Mutating a minibinder against a bacterial SnoaL-like protein

An arginine stood out at the binding site, a charged side chain in the company of tryptophans and phenylalanines. It belonged to the target, a bacterial SnoaL-like domain-containing protein, which was paired with a helical minibinder of 66 residues. All structures and outcomes described here were computed predictions, and none was tested experimentally.

Target sequence: MTHQEKIDLLKKFAQAFNNHDIDTLMDCMTDDCIYDASSGAFEFGTRFEGQQAVRESFLGIFKVFPDAQWNNDIHFVDGNRGASQWYFTGTLEDGKKVEVNGNDLFHFKDGKIYIKDSYRKNRV

Starting binder sequence: SEEERLVELALKRPDEFKEYINRRIRERNGDGDDDFSVDTLLELIDEVGKVDPALKRFLLEVFFSI

Modelled complex:
């Protein structure tokens, strides 16, 4: 993949998140993809491995935040790595609003996203 | 059922519940046979959240963090 093709892939992936387009999201990722979510009991957060587990985790986010948006996304690429920065907004079932800056670190493999390693600000 | 046992564990022994959930996630292999479904997790979150908001937050952060 060229540098521009990697940028275009990250933009497509971000757009799919904002559209809640699970099929496009999973098409952007490898068969053996990994998603490390930003919170959990482990140093890597919570790890989801493989197409099925990752798909279900993303669908769960859309169910928890039906209005989820990753706003003002910007993307960086260097070699086989990438990053996206965004401002997440979403509303929980009880009406609580979540508004946080966050970012993802990526590994590319076989023309797709292999690892999505997510981080967000923890508002206390 | 497993769901009923998990709700009871969460209400009576929340630290053991957290350890069990974290262990289940660590041992996940992507096959789906041992994985919680999203609907099961949302139901568990709702039932546990009625009594223990901290456990609701734990589950949301573990399974649905962004």
């Amino acid at each position: 993949m060229t540098h521009q093709e990697k940028i275009d892939l990250l933009k497509k992936f971000a757009q799919a998140f904002n559209n809640h387009d699970i099929d496009t999201l999973m098409d952007c990722m490898t068969d053996d993809c990994i998603y490390d979510a930003s919170s959990g009991a482990f140093e890597f957060g919570t790890r989801f491995e493989g197409q099925q587990a990752v798909r279900e985790s993303f669908l769960g986010i859309f169910k928890v935040f039906p209005d989820a948006q990753w706003n003002n996304d910007i993307h960086f690429v260097d070699g086989n790595r990438g990053a996206s920065q965004w401002y997440f907004t979403g509303t929980l079932e009880d009406g609580k609003k979540v508004e946080v800056n966050g970012n993802d670190l990526f590994h590319f493999k076989d023309g797709k996203i292999y690892i999505k390693d997510s981080y967000r600000k923890n508002r206390v | 059922s497993e769901e009923e046992r998990l709700v009871e564990l969460a209400l009576k022994r929340p630290d053991e519940f957290k350890e069990y959930i974290n262990r289940r996630i660590r041992e996940r292999n992507g096959d789906g046979d041992d994985d919680f479904s999203v609907d099961t997790l949302l139901e568990l979150i709702d039932e546990v959240g009625k009594v223990d908001p901290a456990l609701k937050r734990f589950l949301l952060e573990v399974f649905f963090s962004i």

In the starting model, the binder's second helix lay against target Ala41, Phe42 and Thr46, while its third and fourth helices met the target helix bearing Glu56, Lys63 and Val64. Its tail reached target Ile61, Trp86, Phe88 and that arginine, Arg120.

The first candidate changed Glu61 to Arg in the binder's fourth helix, and predicted affinity was lower. The glutamate had only grazed target Ser39 and Arg120, and the mutant could not be placed reliably. Repulsion from Arg120 was a possible cause.

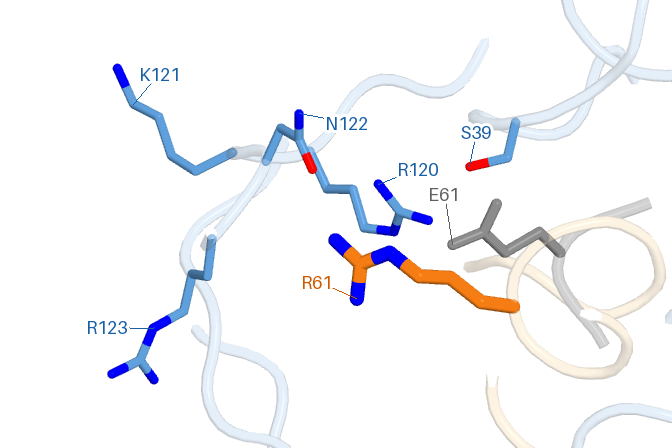
Binder Glu61 to Arg near target Ser39 and Arg120, with the old side chain gray, the new one orange and target residues blue. Here and below, any dashes link polar atoms that lie close in one sampled model; the text counts only contacts that most of the models share.

Mutating Leu42 to Gln in the third helix weakened predicted binding. Leucine had rested against target Lys63, whose long carbon chain can suit a nonpolar neighbor. A polar amide may have served less well, though the new pose was too uncertain to tell.

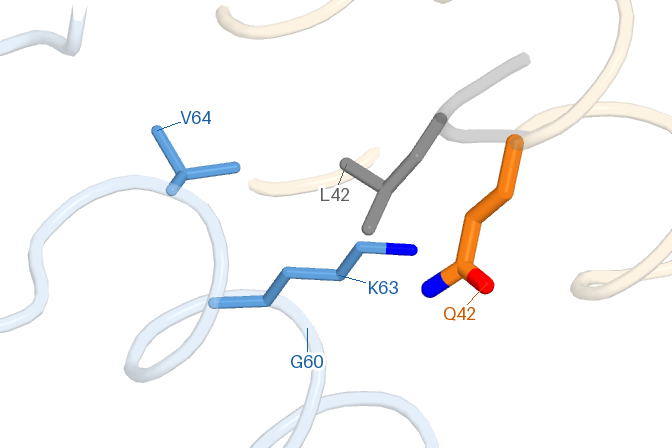
Binder Leu42 to Gln, with target Gly60, Lys63 and Val64.

At the binder's tip, Ile66 to Arg also lowered predicted affinity. Isoleucine had nestled among target Ile61, Trp86, Phe88 and Arg120, and no dependable pose emerged for its replacement. This largely hydrophobic pocket probably accommodated a charge poorly. The starting sequence remained the best design so far.

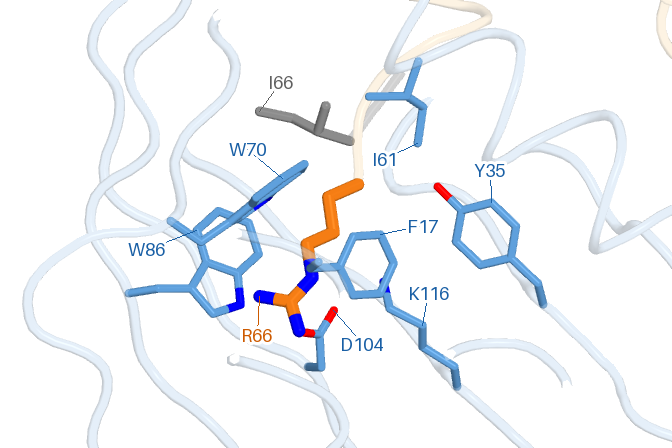
Binder Ile66 to Arg, with target Ile61, Trp70, Trp86 and Asp104.

Arg26 to Tyr, in the second helix, gave stronger predicted binding and was carried forward. Where arginine had skimmed target Phe42 and Phe44, tyrosine settled against Phe44, suggesting that this aromatic loop preferred another ring. Binder Asn22 and Asn29 also gained hydrogen bonds to the target backbone at Ala41 and Glu49, respectively.

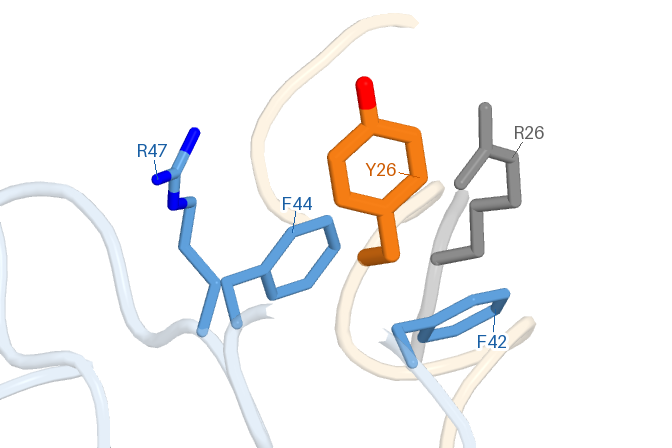
Binder Arg26 to Tyr beside target Phe42, Phe44 and Arg47.

The next candidate combined Asn22 to Val, Tyr26 to Ser and Phe63 to Leu. Its predicted affinity was lower, and it was dropped. Valine could not reproduce the asparagine's side-chain hydrogen bonding near target Ala41 and Thr46, and serine lacked the ring that met Phe44. Binder Phe63 had only brushed target Thr46 and Phe48. With an uncertain pose and simultaneous mutations, no single loss could be blamed.

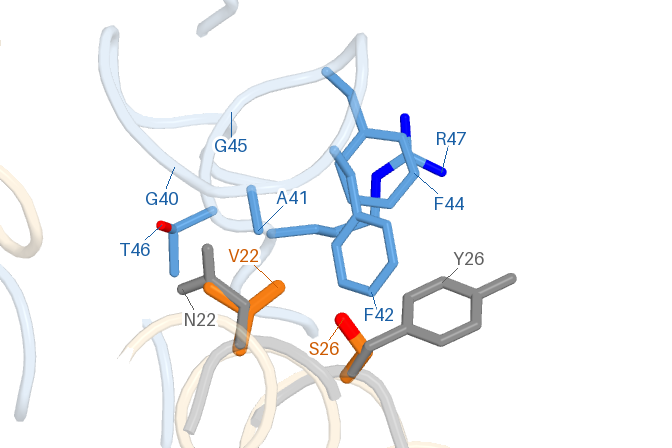
Binder Asn22 to Val and Tyr26 to Ser, laid onto the earlier design's pose near target Ala41, Phe44 and Thr46.

With Ser37 to Pro, in a binder loop, predicted binding was weaker, so serine stayed. A faint contact with target Glu56 faded, and binder Asn22 lost its hydrogen bonds to target Ala41 and Thr46. Those losses may have outweighed gains elsewhere, including a salt bridge from binder Glu61 to target Arg120.

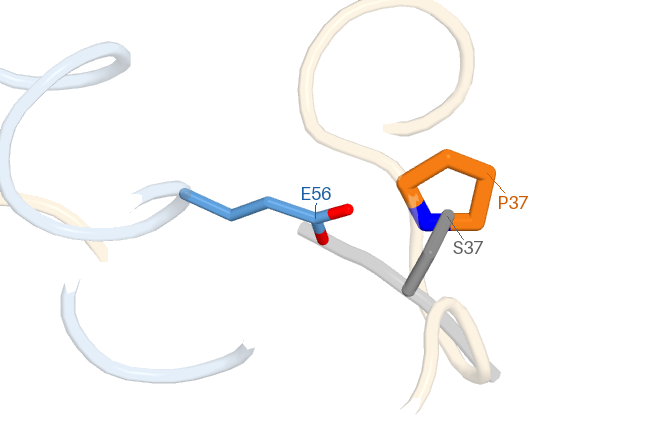
Binder Ser37 to Pro near target Glu56.

Changing Ser65 to Leu and Ile66 to Pro in the tail made predicted affinity far higher, and this became the best design so far. Serine's hydrogen bonds to target Tyr35, Ser38 and Ser39 gave way to leucine's packing against Phe65, Phe88, Val98 and Arg120. Proline kept isoleucine's contacts with target Ile61, Trp70 and Phe88, and both new residues hydrogen-bonded to Arg120 through their backbones. Binder Leu60 and Glu61 also reached target Leu92. Fuller hydrophobic burial and a stiffer tail were plausible reasons, but neither mutation was tried alone.

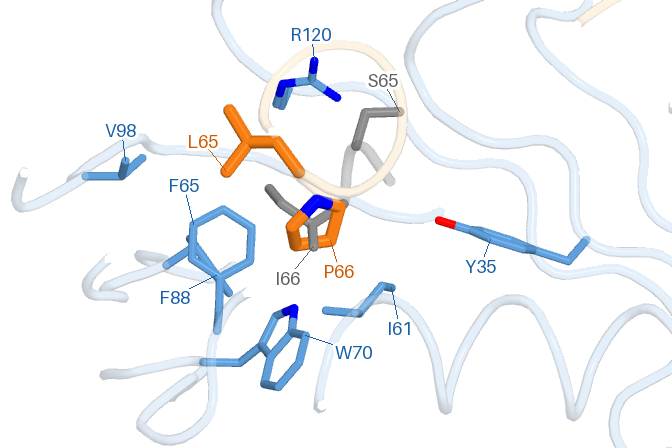
Binder Ser65 to Leu and Ile66 to Pro among target Phe65, Trp70, Phe88, Val98 and Arg120.

Tyr26 to Trp with Asn29 to Glu left predicted binding about the same, and neither was kept. Tryptophan retained target Phe42 and Phe44 and added Arg47. Glutamate lost asparagine's hydrogen bond to the Arg47 backbone and put a negative charge beside target Glu49. A gain and a penalty may have cancelled.

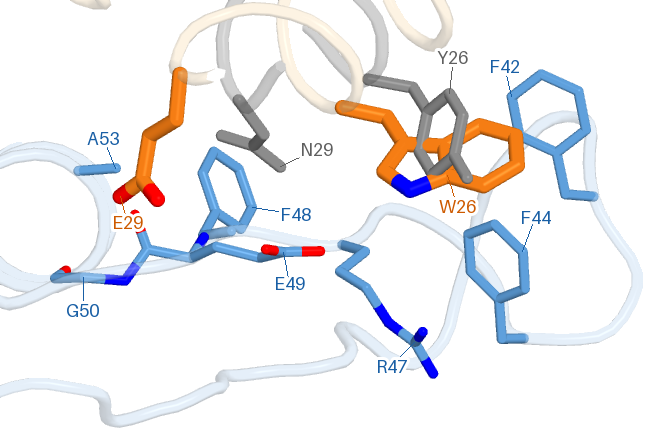
Binder Tyr26 to Trp and Asn29 to Glu, with target Phe42, Phe44, Arg47 and Glu49.

Asn22 to Ser, in the second helix, raised predicted affinity and was retained. Serine preserved the hydrogen bonds to target Thr46 and the Ala41 backbone while trading contact with Gly40 for Phe42. Binder Asn29 gained a hydrogen bond to target Glu49. A smaller polar side chain apparently fitted this loop more comfortably.

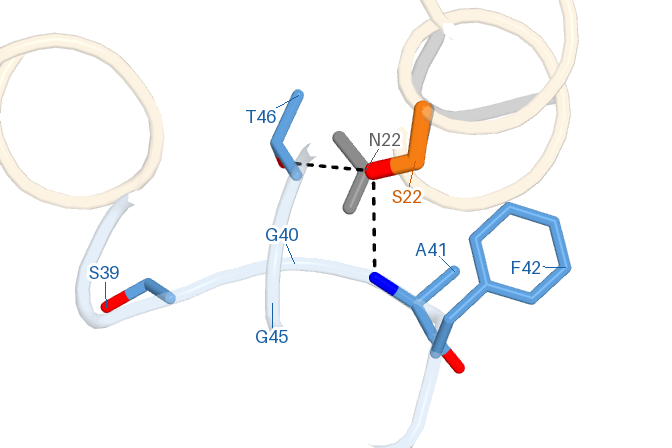
Binder Asn22 to Ser beside target Ala41, Phe42 and Thr46.

Farther along that helix, Gly30 to Arg made little difference to predicted affinity and was set aside. Glycine had made no lasting contact, whereas arginine formed a salt bridge with target Glu49. Its closeness to the positive target Arg47, and the loss of binder Asn29's bond to Glu49, may have offset that gain.

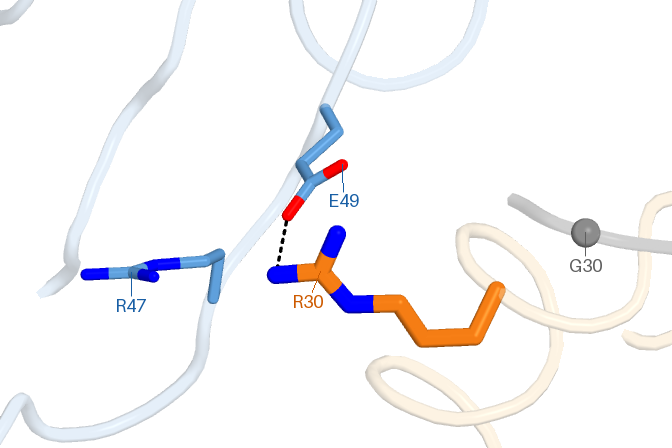
Binder Gly30 to Arg, with target Arg47 and Glu49.

A candidate carrying Asn29 to Ser, Gly30 to Arg and Val38 to Ile roughly matched the best design so far in predicted binding, without replacing it. Serine touched target Glu49 but lost the hydrogen bond, and arginine hardly reached that residue. In the third helix, isoleucine added target Phe48 to valine's contact with Glu56, perhaps compensating.

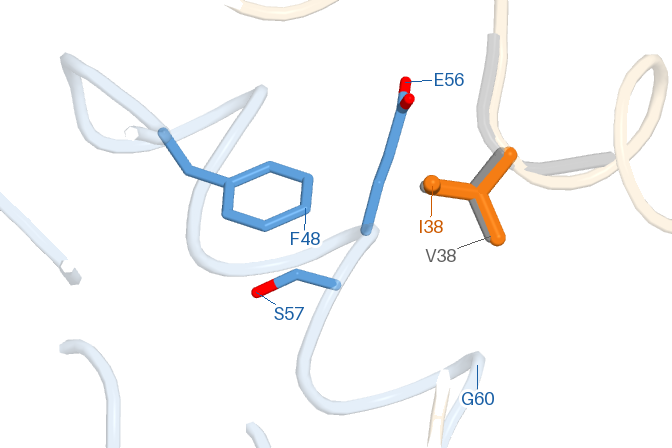
Binder Val38 to Ile near target Phe48 and Glu56.

Together, Glu19 to Trp, Arg28 to Lys and Val62 to Leu produced weaker predicted binding and were discarded. Tryptophan met target Ala41 just as glutamate had, and leucine remained peripheral. Lysine, shorter than arginine, lost the salt bridge to target Glu56, while binder Asn29 lost its bond to target Glu49. These polar losses offered a likely explanation, though no mutation was isolated.

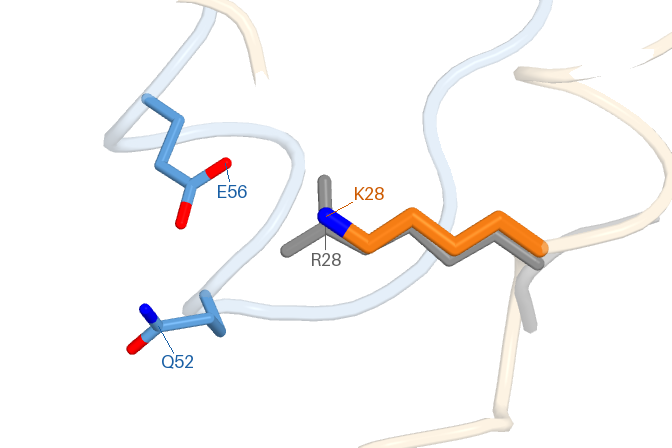
Binder Arg28 to Lys, with target Gln52 and Glu56.

After Lys12 to Arg in the first helix, predicted affinity was essentially unchanged. Neither side chain steadily engaged the target, and lysine stayed.

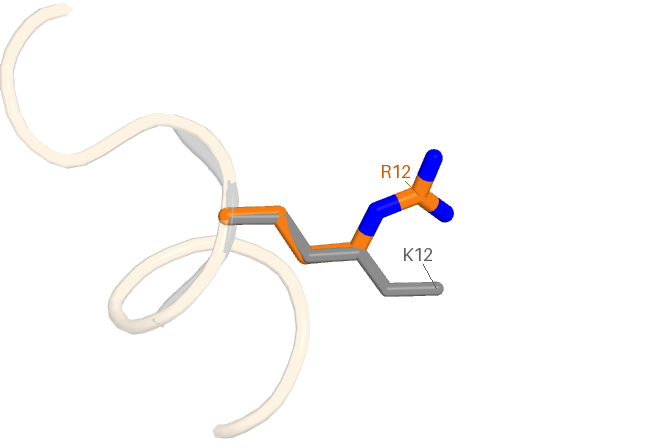
Binder Lys12 to Arg, with no target residue close enough to draw.

Combining Lys18 to Ile, Gly30 to Arg and Leu55 to Ala strengthened predicted binding, and all three were carried forward. Isoleucine, like lysine, only skirted the target loop around Ala41, and binder position 55 had no stable contact before or after. Arginine paired with target Glu49, binder Asn29 shifted its hydrogen bond to that residue's backbone, and binder Ser22 lost its bond to target Thr46. Since Gly30 to Arg alone had been neutral, the contacts did not clearly explain the gain.

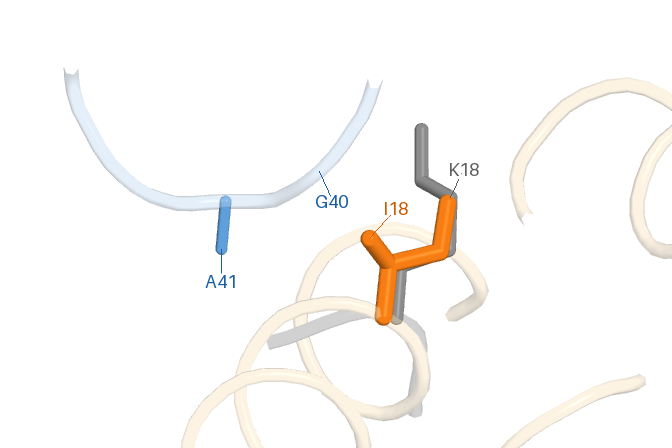
Binder Lys18 to Ile near target Gly40 and Ala41.

Shortening Glu43 to Asp in the third helix left predicted binding much as it was. Neither acid held a contact with the target, and the mutation was not adopted.

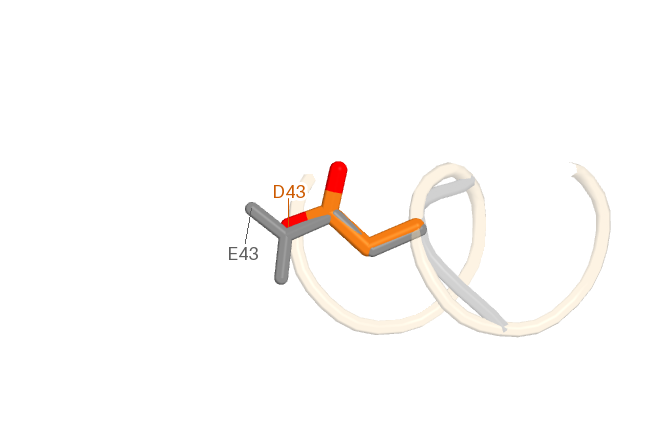
Binder Glu43 to Asp, with no target residue near enough to show.

With Phe63 to Ile and Pro66 to Arg, predicted affinity was far lower. Isoleucine lost a marginal contact with target Thr46. Arginine formed a salt bridge with target Asp104, but approached the positive Lys116 and gave up proline's contact with Phe88 and backbone bond to Arg120. The earlier result for Ile66 to Arg pointed to arginine as the likelier cause, although this pair did not separate the effects.

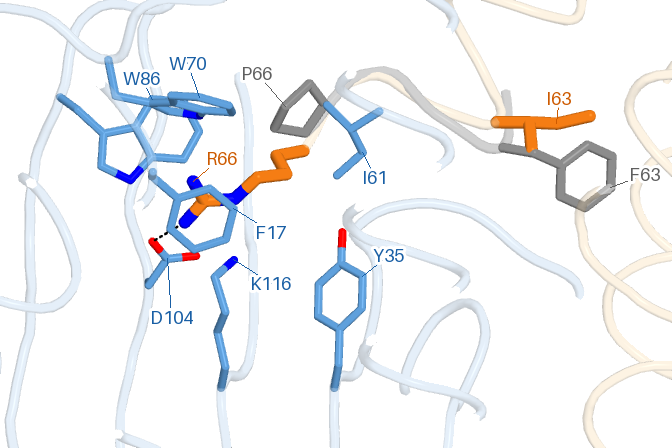
Binder Phe63 to Ile and Pro66 to Arg, with target Trp70, Asp104 and Lys116.

The best design overall therefore carried Lys18 to Ile, Asn22 to Ser, Arg26 to Tyr, Gly30 to Arg, Leu55 to Ala, Ser65 to Leu and Ile66 to Pro. Its interface was modelled confidently, and its predicted binding was far stronger than at the start.

Final binder sequence: SEEERLVELALKRPDEFIEYISRRIYERNRDGDDDFSVDTLLELIDEVGKVDPAAKRFLLEVFFLP

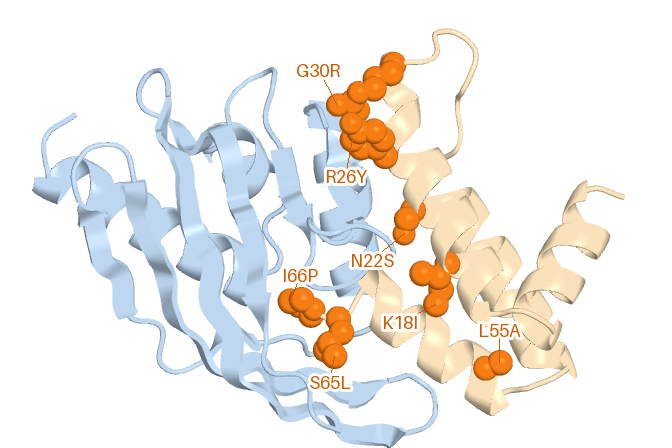
The whole final complex, with the target pale blue, the binder pale orange and side chains that differ from the start as orange spheres.

Above all, the predictions favored a nonpolar binder tail, with Leu65 and Pro66 in the target's aromatic pocket and their backbones bonded to target Arg120. Along the binder's second helix, they favored a small hydrogen-bonding residue at 22, near target Ala41, and an aromatic ring at 26, against target Phe44. They also supported keeping binder Ser37, Leu42, Glu61 and, less certainly, Arg28 opposite target Glu56. The choices to avoid were arginine at binder positions 61 and 66, glutamine at 42 and proline at 37. An added salt bridge was not by itself enough to raise predicted affinity.